Client: The target is a RAMA domain-containing protein from Actinomadura, possibly just one domain of it: MIGFGDDPNSVLRRLAGLNATVSPRVGNRVEDQPNEHKDGKLLPLIEAGRLRAGDMLIWRRPRKKETYRATVTERGCIRLEDGEVFTDPSPAAAKLAGQQTNGWDAWKFDGTKLNDLK

My starting antibody Fv is: VH: QVQLVQSGAEVKKPGASVKVSCRASGYTITSYFMHWVRQAPGQGLEWMGWSNTKYDMTNYTQKFQGRVTLTTDTSINTAYMELSRLRPDDTAVYYCARHYTRSPYSFAIDPWGQGTLVTVSS VL: QSVLTQPPSASGSPGQSVTISCTGTSNNIILYDYVSWYQHHPGKAPKLMIYEDSKRPSGVPDRFSGSKSGNTASLTVSGLQAEDEADYYCNSNDRKIGLVFGGGTKLTVL

Here is the predicted structure of the unmutated complex.
């Protein structure tokens, strides 16, 4: 069995996801992103219990020495560190890579590809 | 009222396959996740997997690697569970059950079908 | 090893209260998702008794109550009656495994 340690931030995010009066912190302070309230492609994974709003997604690019972080929104979108929100993980990854990228293989939750959470 | 009615009991030999049906009434089967749960004699309840036709998605536990197929026929509002390469320890009552609410992080399942006994013996 | 641990049995006399526990063996099952409880009489389909830790479906008597503290959920049956004799299962979601049932508790009414 693959073991992992409990993260205090995971507990707080679970409580935030269960509490209708607590909202995740928005990543930037300019304007609300128009996609934030749209149904995203990750919504089925939230409904299936494989993801939660506020979960952190990580994409490691060892050859580029880059690591990207993003968060899952309430409706299953992906929010980048600059605050931009995408309904689909692939355009989000493509923005960061500068080329077409399969975000379902790039982004991982807790070491598992999004594609493998289906 | 929401109701799930399953196909009748089956007797199978090892190596065969079984396909259990679950006909839904009182709602459209594509609207909620459908779960499958079994109970072997003298054992507890064991979740096998779910299907969701709206998103064209299925998921199965690792235990049933390559042996379980969950499908739906929306024209007759019916879900199916097929289990292949049966073994004697697959003898169990198999239940379909609907996801109860659409509230986040709530994974209760209700209603349940009446159960389908599958007996695997030589 | 079960991810959700329940005592294998419990008992009480009519009119008394019995509490059945359900403890997650992983740090992340009960804390992250709601717990539900099922009553199962032999020969019948399981019946949902408690969902979202403490809510009762319509038609379930209020003598059934659920609670959760830390990594342990509890089902309490007060005013115990003969028909409460059944198997009881807790259930929650593990984001890596899927839905998980506890091993079940046989409740005997003495």
């Amino acid at each position: 069995m693959i073991g992992f340690g409990d993260d205090p931030n995971s507990v707080l995010r679970r409580l935030a996801g269960l509490n209708a009066t607590v909202s995740p912190r928005v990543g930037n302070r300019v304007e609300d992103q128009p996609n934030e309230h749209k149904d995203g492609k990750l919504l089925p994974l939230i409904e299936a219990g494989r993801l939660r709003a506020g979960d952190m997604l990580i994409w490691r690019r060892p050859r580029k020495k880059e690591t990207y972080r993003a968060t899952v929104t309430e409706r299953g979108c992906i929010r980048l560190e600059d605050g931009e929100v995408f309904t689909d993980p692939s355009p989000a990854a493509a923005k960061l890579a500068g080329q077409q990228t399969n975000g379902w293989d790039a982004w991982k939750f807790d070491g598992t590809k999004l594609n493998d959470l289906k | 009222q929401v109701q799930l009615v399953q196909s009748g009991a089956e007797v199978k030999k090892p190596g065969a396959s079984v396909k259990v049906s679950c006909r839904a009434s009182g709602y459209t089967i594509t609207s909620y996740f459908m779960h499958w749960v079994r109970q072997a004699p003298g054992q507890g309840l064991e979740w096998m997997g779910w299907s969701n036709t709206k998103y064209d998605m299925t998921n199965y536990t690792q235990k049933f690697q390559g042996r379980v197929t969950l499908t739906t026929d929306t024209s007759i509002n019916t879900a199916y569970m097929e289990l292949s390469r049966l073994r004697p320890d697959d003898t169990a009552v198999y239940y379909c059950a609907r996801h109860y609410t659409r509230s986040p992080y709530s994974f209760a399942i209700d209603p349940w079908g009446q159960g389908t006994l599958v007996t695997v013996s030589s | 090893q079960s991810v959700l641990t329940q005592p294998p049995s419990a008992s009480g006399s009519p009119g008394q209260s019995v509490t059945i526990s359900c403890t997650g063996t992983s740090n992340n099952i009960i804390l992250y998702d709601y717990v539900s409880w099922y009553q199962h009489h032999p020969g019948k389909a399981p019946k949902l008794m408690i969902y979202e830790d403490s809510k009762r479906p319509s038609g379930v008597p209020d003598r059934f109550s659920g609670s959760k503290s830390g990594n342990t959920a509890s089902l309490t049956v007060s005013g115990l009656q003969a028909e409460d004799e059944a198997d009881y299962y807790c259930n929650s979601n593990d984001r890596k495994i899927g839905l998980v049932f506890g091993g079940g508790t046989k409740l005997t009414v003495l």

Where does it sit?

Consultant: On the target's helix from Leu43 to Ala48, the loop from Gly49 to Ala53, and nearby Asp55, Phe109 and Lys118. Numbering is sequential along each chain, rather than by an antibody scheme. All structures and binding effects here come from prediction, not laboratory measurement.

Client: Say whether VL N27Q raises binding.

Consultant: It doesn't; predicted binding is flat. Neither Asn nor the longer Gln holds a target contact from this CDR-L1 position, though the pose shifts. The start remains the working design.

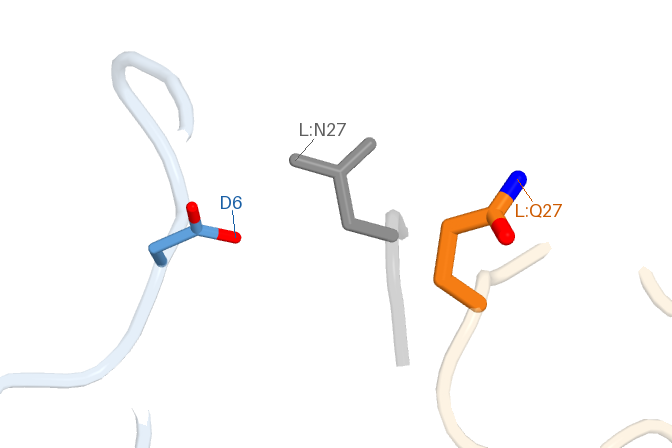
VL N27Q with target Asp6, showing the old side chain in gray, the new in orange and the target in blue. Only one of the repeated predictions is pictured each time, with dashes for its possible hydrogen bonds; a bond that most other predictions lack is treated as absent in the text.

Client: Can you tell me whether VH Y55W improves or worsens binding?

Consultant: Neither; it looks neutral in the prediction. In CDR-H2, Trp rests against target Pro44 as Tyr does, in a shifted pose. Either ring can cover a proline, so the extra bulk apparently adds little. Tyr stays.

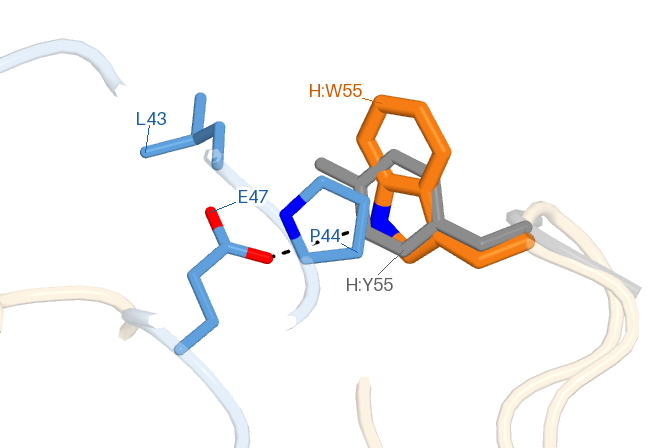
VH Y55W with target Leu43, Pro44 and Glu47.

Client: Predict the consequence of VL R95E for target engagement.

Consultant: Probably weaker engagement. Arg95 in CDR-L3 forms a salt bridge with target Asp55 and lies against target Phe109 and Arg52, despite sharing the latter's charge. The Glu design has no reliable pose, but an acid facing Asp55 would plausibly be repelled.

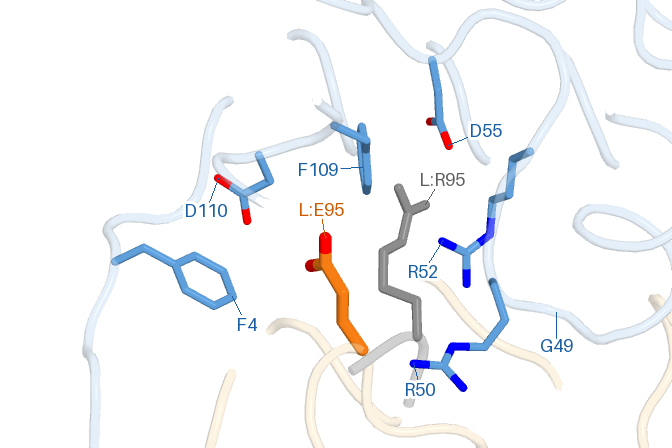
VL R95E laid onto the earlier pose, with target Arg52, Asp55 and Phe109.

Client: Does binding survive VH N59E intact?

Consultant: No, it is predicted to weaken. Asn59 in CDR-H2 only grazes target Arg50. An acid might seem a natural partner, but the Glu design can't be placed with confidence, and the contacts don't explain why.

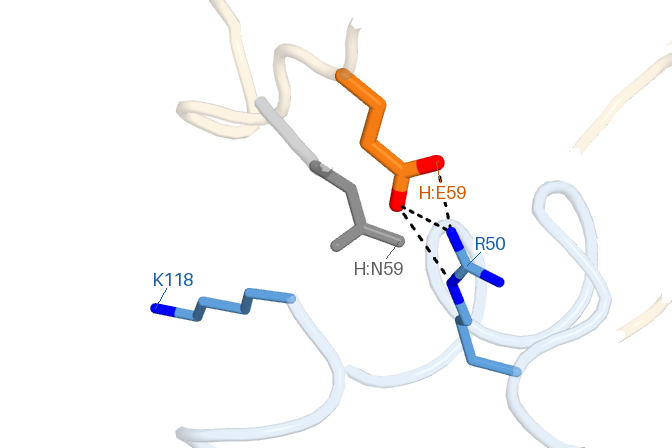
VH N59E with target Arg50 and Lys118.

Client: How does VH M57I look for binding?

Consultant: Poor; computed binding deteriorates. Met57 in CDR-H2 lies against target Pro44 and Lys118, while Ile leaves the pose uncertain. Perhaps a shorter, branched side chain can't match methionine's flexible reach.

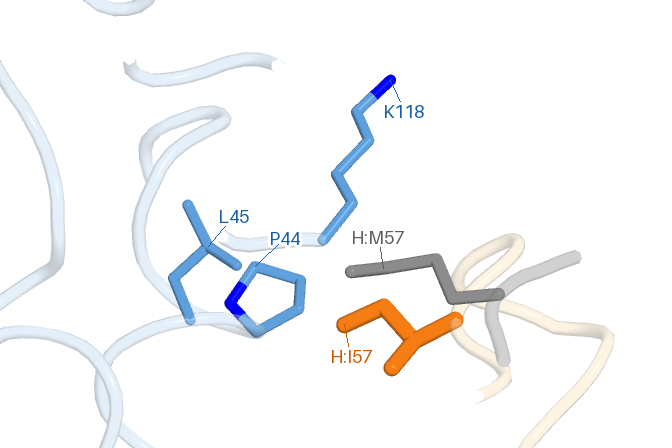
VH M57I with target Pro44, Leu45 and Lys118.

Client: Say whether VL N27K raises binding.

Consultant: It doesn't; modelled binding is about level. The pose moves, but Lys, like Asn and Gln, finds no lasting partner on the target. The working design is still the start.

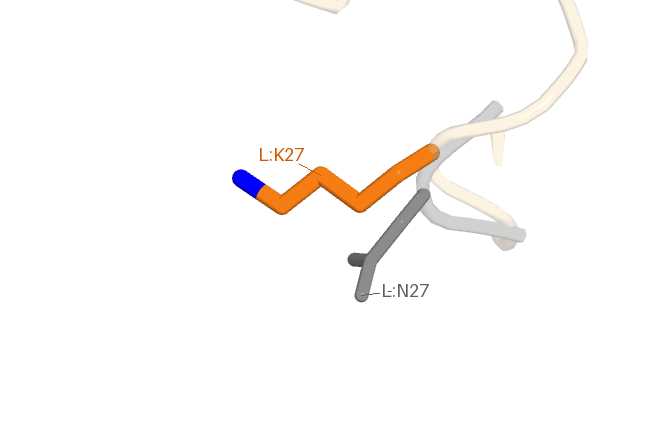
VL N27K, with the old binder laid onto the new pose and no target residue close enough to draw.

Client: Does VH F107L improve or worsen binding?

Consultant: It worsens it, in the prediction. Phe107 in CDR-H3 covers target Ala48 and Gly49, whose small size leaves a surface suited to a flat ring. Leu gives no dependable pose, possibly because it covers that patch less well.

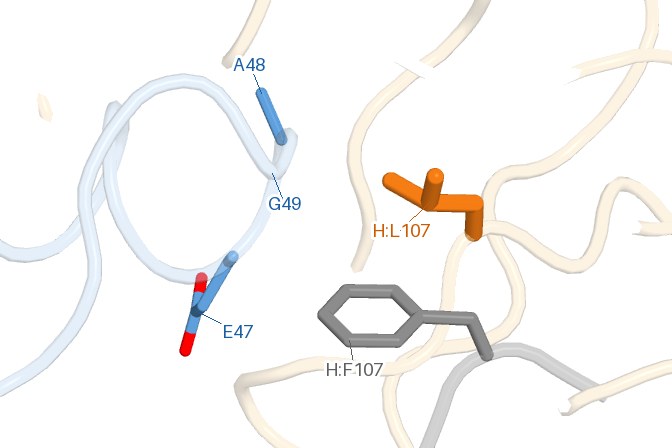
VH F107L with target Glu47, Ala48 and Gly49.

Client: Predict the consequence of VH H99R.

Consultant: Probably much stronger engagement. His99 in CDR-H3 scarcely reaches target Glu47, whereas Arg hydrogen bonds to its backbone in a shifted pose. Arginine's length likely lets it reach a carbonyl near the helix's end, where positive charge is generally welcome. This becomes the working design.

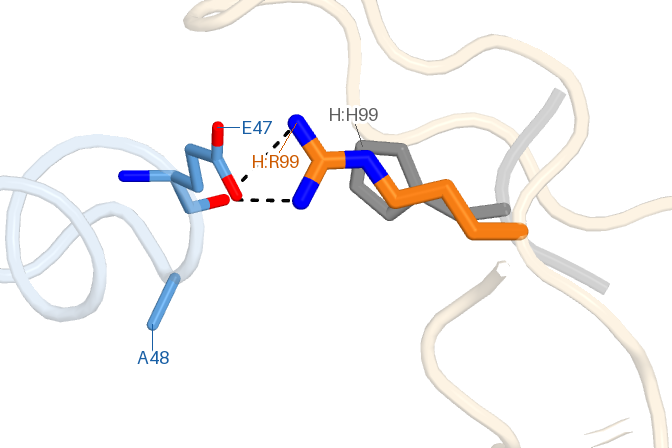
VH H99R with target Glu47 and Ala48.

Client: Does binding survive VH M57D intact?

Consultant: No, predicted binding weakens sharply. Met now rests on target Pro44, while Asp holds no contact. As the pose shifts, VH Phe33 leaves target Ala48 and VH Tyr55 loses its packing and hydrogen bond with target Glu47. VH Pro104 and Tyr105 gain contacts, evidently without compensating. Together with Ile, this suggests the position needs a long, nonpolar side chain.

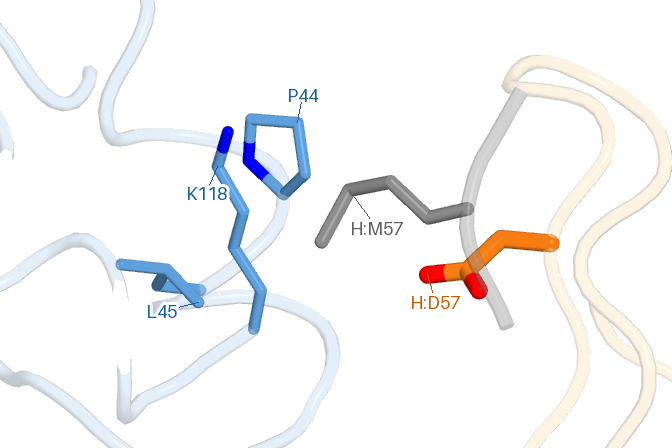
VH M57D with target Pro44, Leu45 and Lys118.

Client: How does VL N28D look?

Consultant: Promising: predicted binding improves. Neither Asn nor Asp at this CDR-L1 position steadily touches the target, and the shifted pose even loses a backbone hydrogen bond between VL Tyr32 and target Arg52. The contacts don't account for the gain. The swap joins VH H99R in the working design.

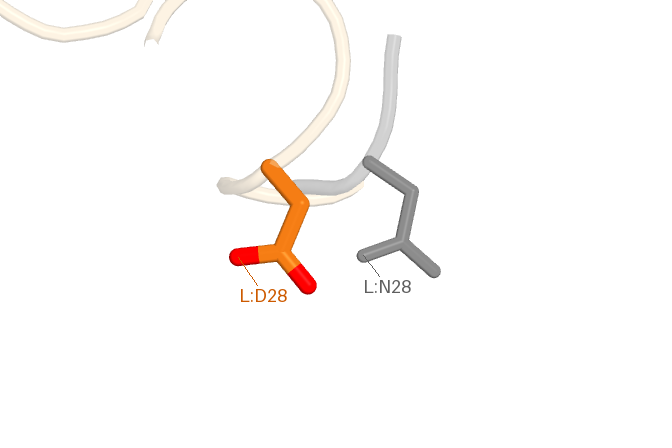
VL N28D, with no target residue close enough to draw.

Client: Say whether VL R95N raises binding.

Consultant: It doesn't; it lowers predicted binding greatly. Asn keeps the backbone hydrogen bond that Arg now makes with target Arg50, and packs against that residue. But the pose shifts, and the salt bridge to target Asp55 goes, along with the packing on target Arg52 and Phe109. Asn seems to lack both the reach and the charge.

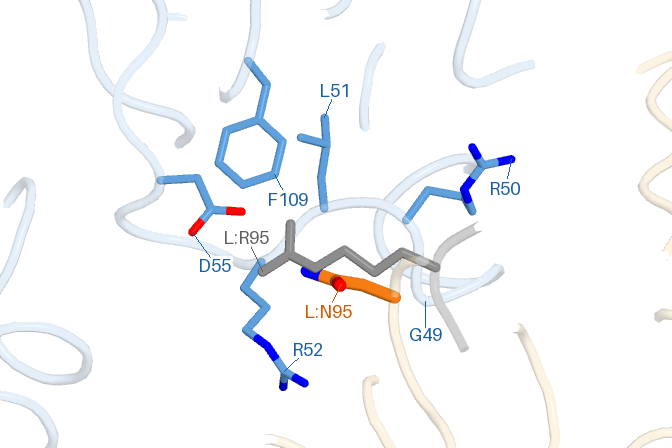
VL R95N with target Arg50, Arg52, Asp55 and Phe109.

Client: Can you tell me whether VH Y55H improves or worsens binding?

Consultant: It worsens computed binding. In the working design, Tyr touches target Pro44 and Glu47 and hydrogen bonds to the latter. His keeps only Pro44, although the shifted pose gives VH Met57 and Asn59 new contacts. Since Trp is tolerated in the starting design, the smaller ring may simply fall short.

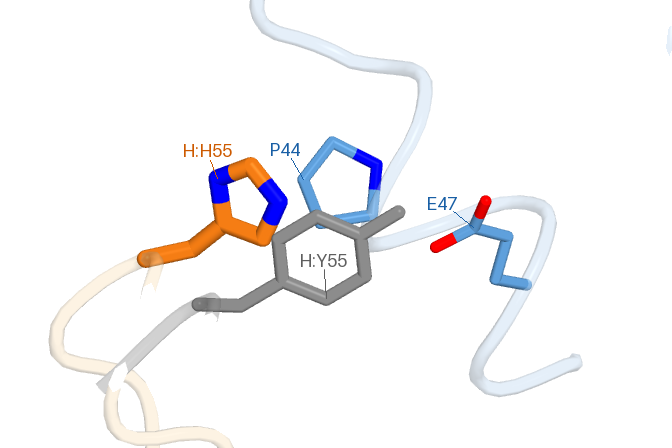
VH Y55H with target Pro44 and Glu47.

Client: Predict the consequence of VH F107Y.

Consultant: Probably weaker engagement. Tyr keeps target Gly49 but loses Ala48, and the pose shifts, with VL Asn93 also settling against Gly49. The added hydroxyl may not fit. With Leu also scoring lower, the patch seems to prefer an unadorned aromatic ring.

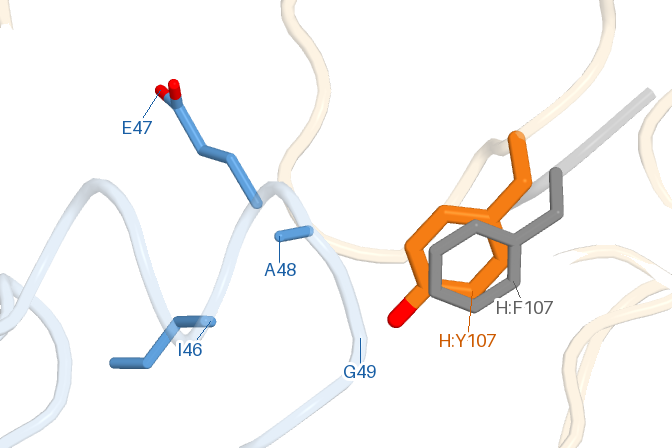
VH F107Y with target Glu47, Ala48 and Gly49.

Client: Does binding survive VL R95L intact?

Consultant: No, it is expected to weaken. Leu nestles against target Arg50, Leu51, Arg52 and Phe109, but loses Arg's salt bridge to target Asp55 and backbone hydrogen bond to Arg50. In the shifted pose, VH Phe107 also slips off target Ala48. Packing may explain why Leu suffers less than Asn, yet neither these nor Glu supplies the positive charge that Asp55 appears to want.

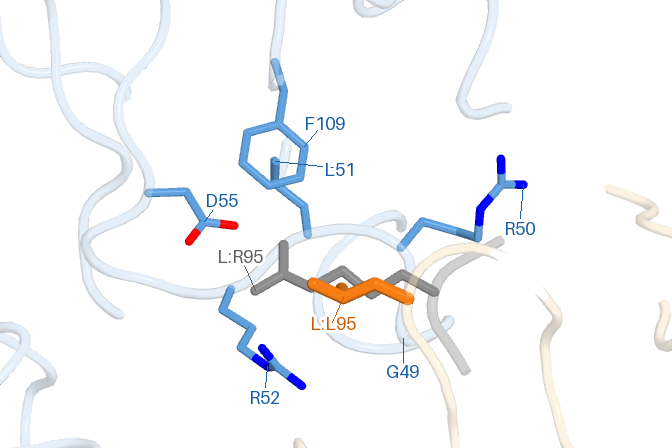
VL R95L with target Arg50, Leu51, Arg52, Asp55 and Phe109.

Client: How does VH Y105Q look?

Consultant: Poor; modelled binding declines. Tyr105 in CDR-H3 lies against target Ile46 and Arg52 and hydrogen bonds to the backbone of target Ala53. Gln retains none of this, though VH Met57 regains target Pro44 as the pose moves. The ring likely both supplies the packing and positions the hydroxyl.

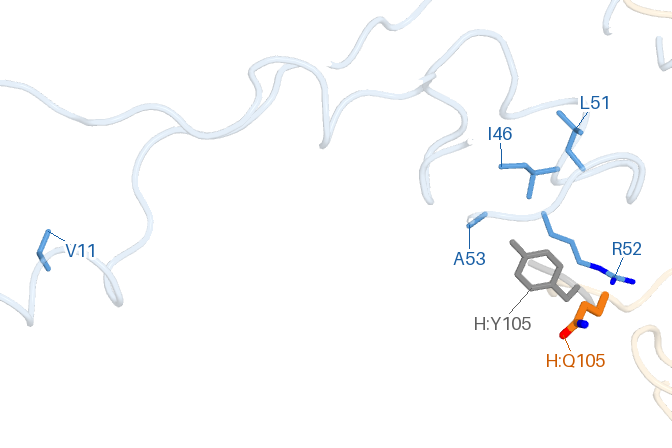
VH Y105Q with target Ile46, Arg52 and Ala53.

Client: Say whether VH P104L raises binding.

Consultant: It does, in the prediction. Pro104 in CDR-H3 has no stable target contact, while Leu reaches target Leu43, Ile46 and Glu47 in a shifted pose. It plausibly covers a hydrophobic patch on the helix, and removing proline may also relax the loop. The working design takes this swap.

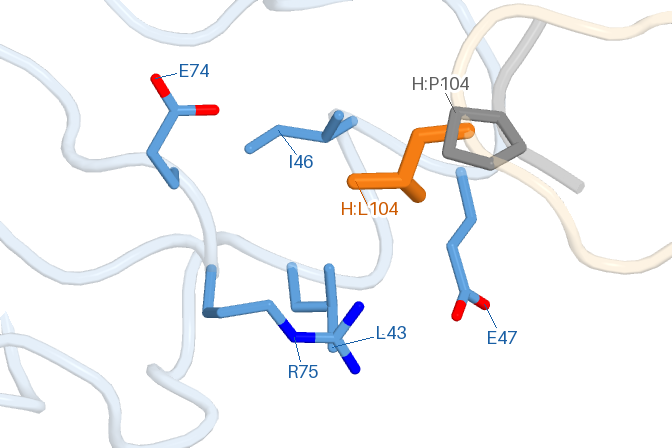
VH P104L with target Leu43, Ile46 and Glu47.

Client: Which design is best overall?

Consultant: The one combining VH H99R, VH P104L and VL N28D. Its predicted binding is far better than the start's, with moderate confidence in the interface. Its sequence is: VH: QVQLVQSGAEVKKPGASVKVSCRASGYTITSYFMHWVRQAPGQGLEWMGWSNTKYDMTNYTQKFQGRVTLTTDTSINTAYMELSRLRPDDTAVYYCARRYTRSLYSFAIDPWGQGTLVTVSS VL: QSVLTQPPSASGSPGQSVTISCTGTSNDIILYDYVSWYQHHPGKAPKLMIYEDSKRPSGVPDRFSGSKSGNTASLTVSGLQAEDEADYYCNSNDRKIGLVFGGGTKLTVL

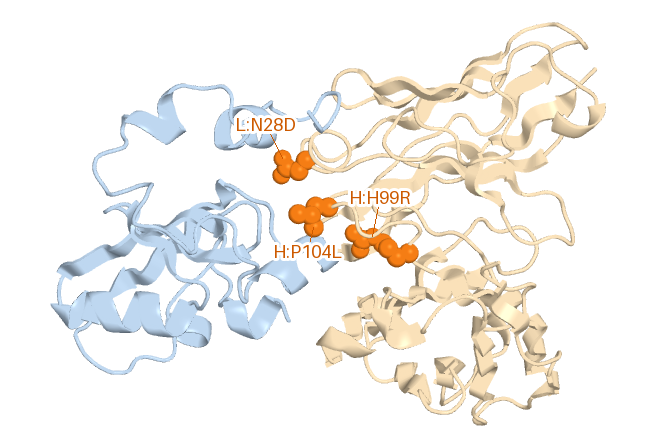
The final complex, with the target pale blue, the binder pale orange and the side chains that differ from the start as orange spheres.

Client: So what does this target want from a binder?

Consultant: Along the target's helix, the predictions favor close packing plus a few hydrogen bonds. In VH, that means Leu104 against target Leu43 and Ile46, Arg99 reaching the backbone of target Glu47, a large aromatic at 55 over target Pro44, flexible Met57 near target Lys118, and Phe107 over target Ala48 and Gly49.

Beyond the helix, they favor VH Tyr105 spanning target Ile46, Arg52 and Ala53, and VL Arg95 pairing with target Asp55 while lying against Phe109. Asp is preferred at VL 28 for unclear reasons, and VL 27 seems indifferent. Also modelled, but untested by swaps, are VH Phe33 and Trp50 on target Ala48, VL Tyr32 and Asp33 on target Arg52, VL Asn93 on target Gly49, and VL Lys96 on target Asp110.

The predictions argue against acids at VH 57, VH 59 and VL 95, removing VL 95's positive charge, branching at VH 57, shrinking the aromatics at VH 55, 105 or 107, and adding a hydroxyl at VH 107.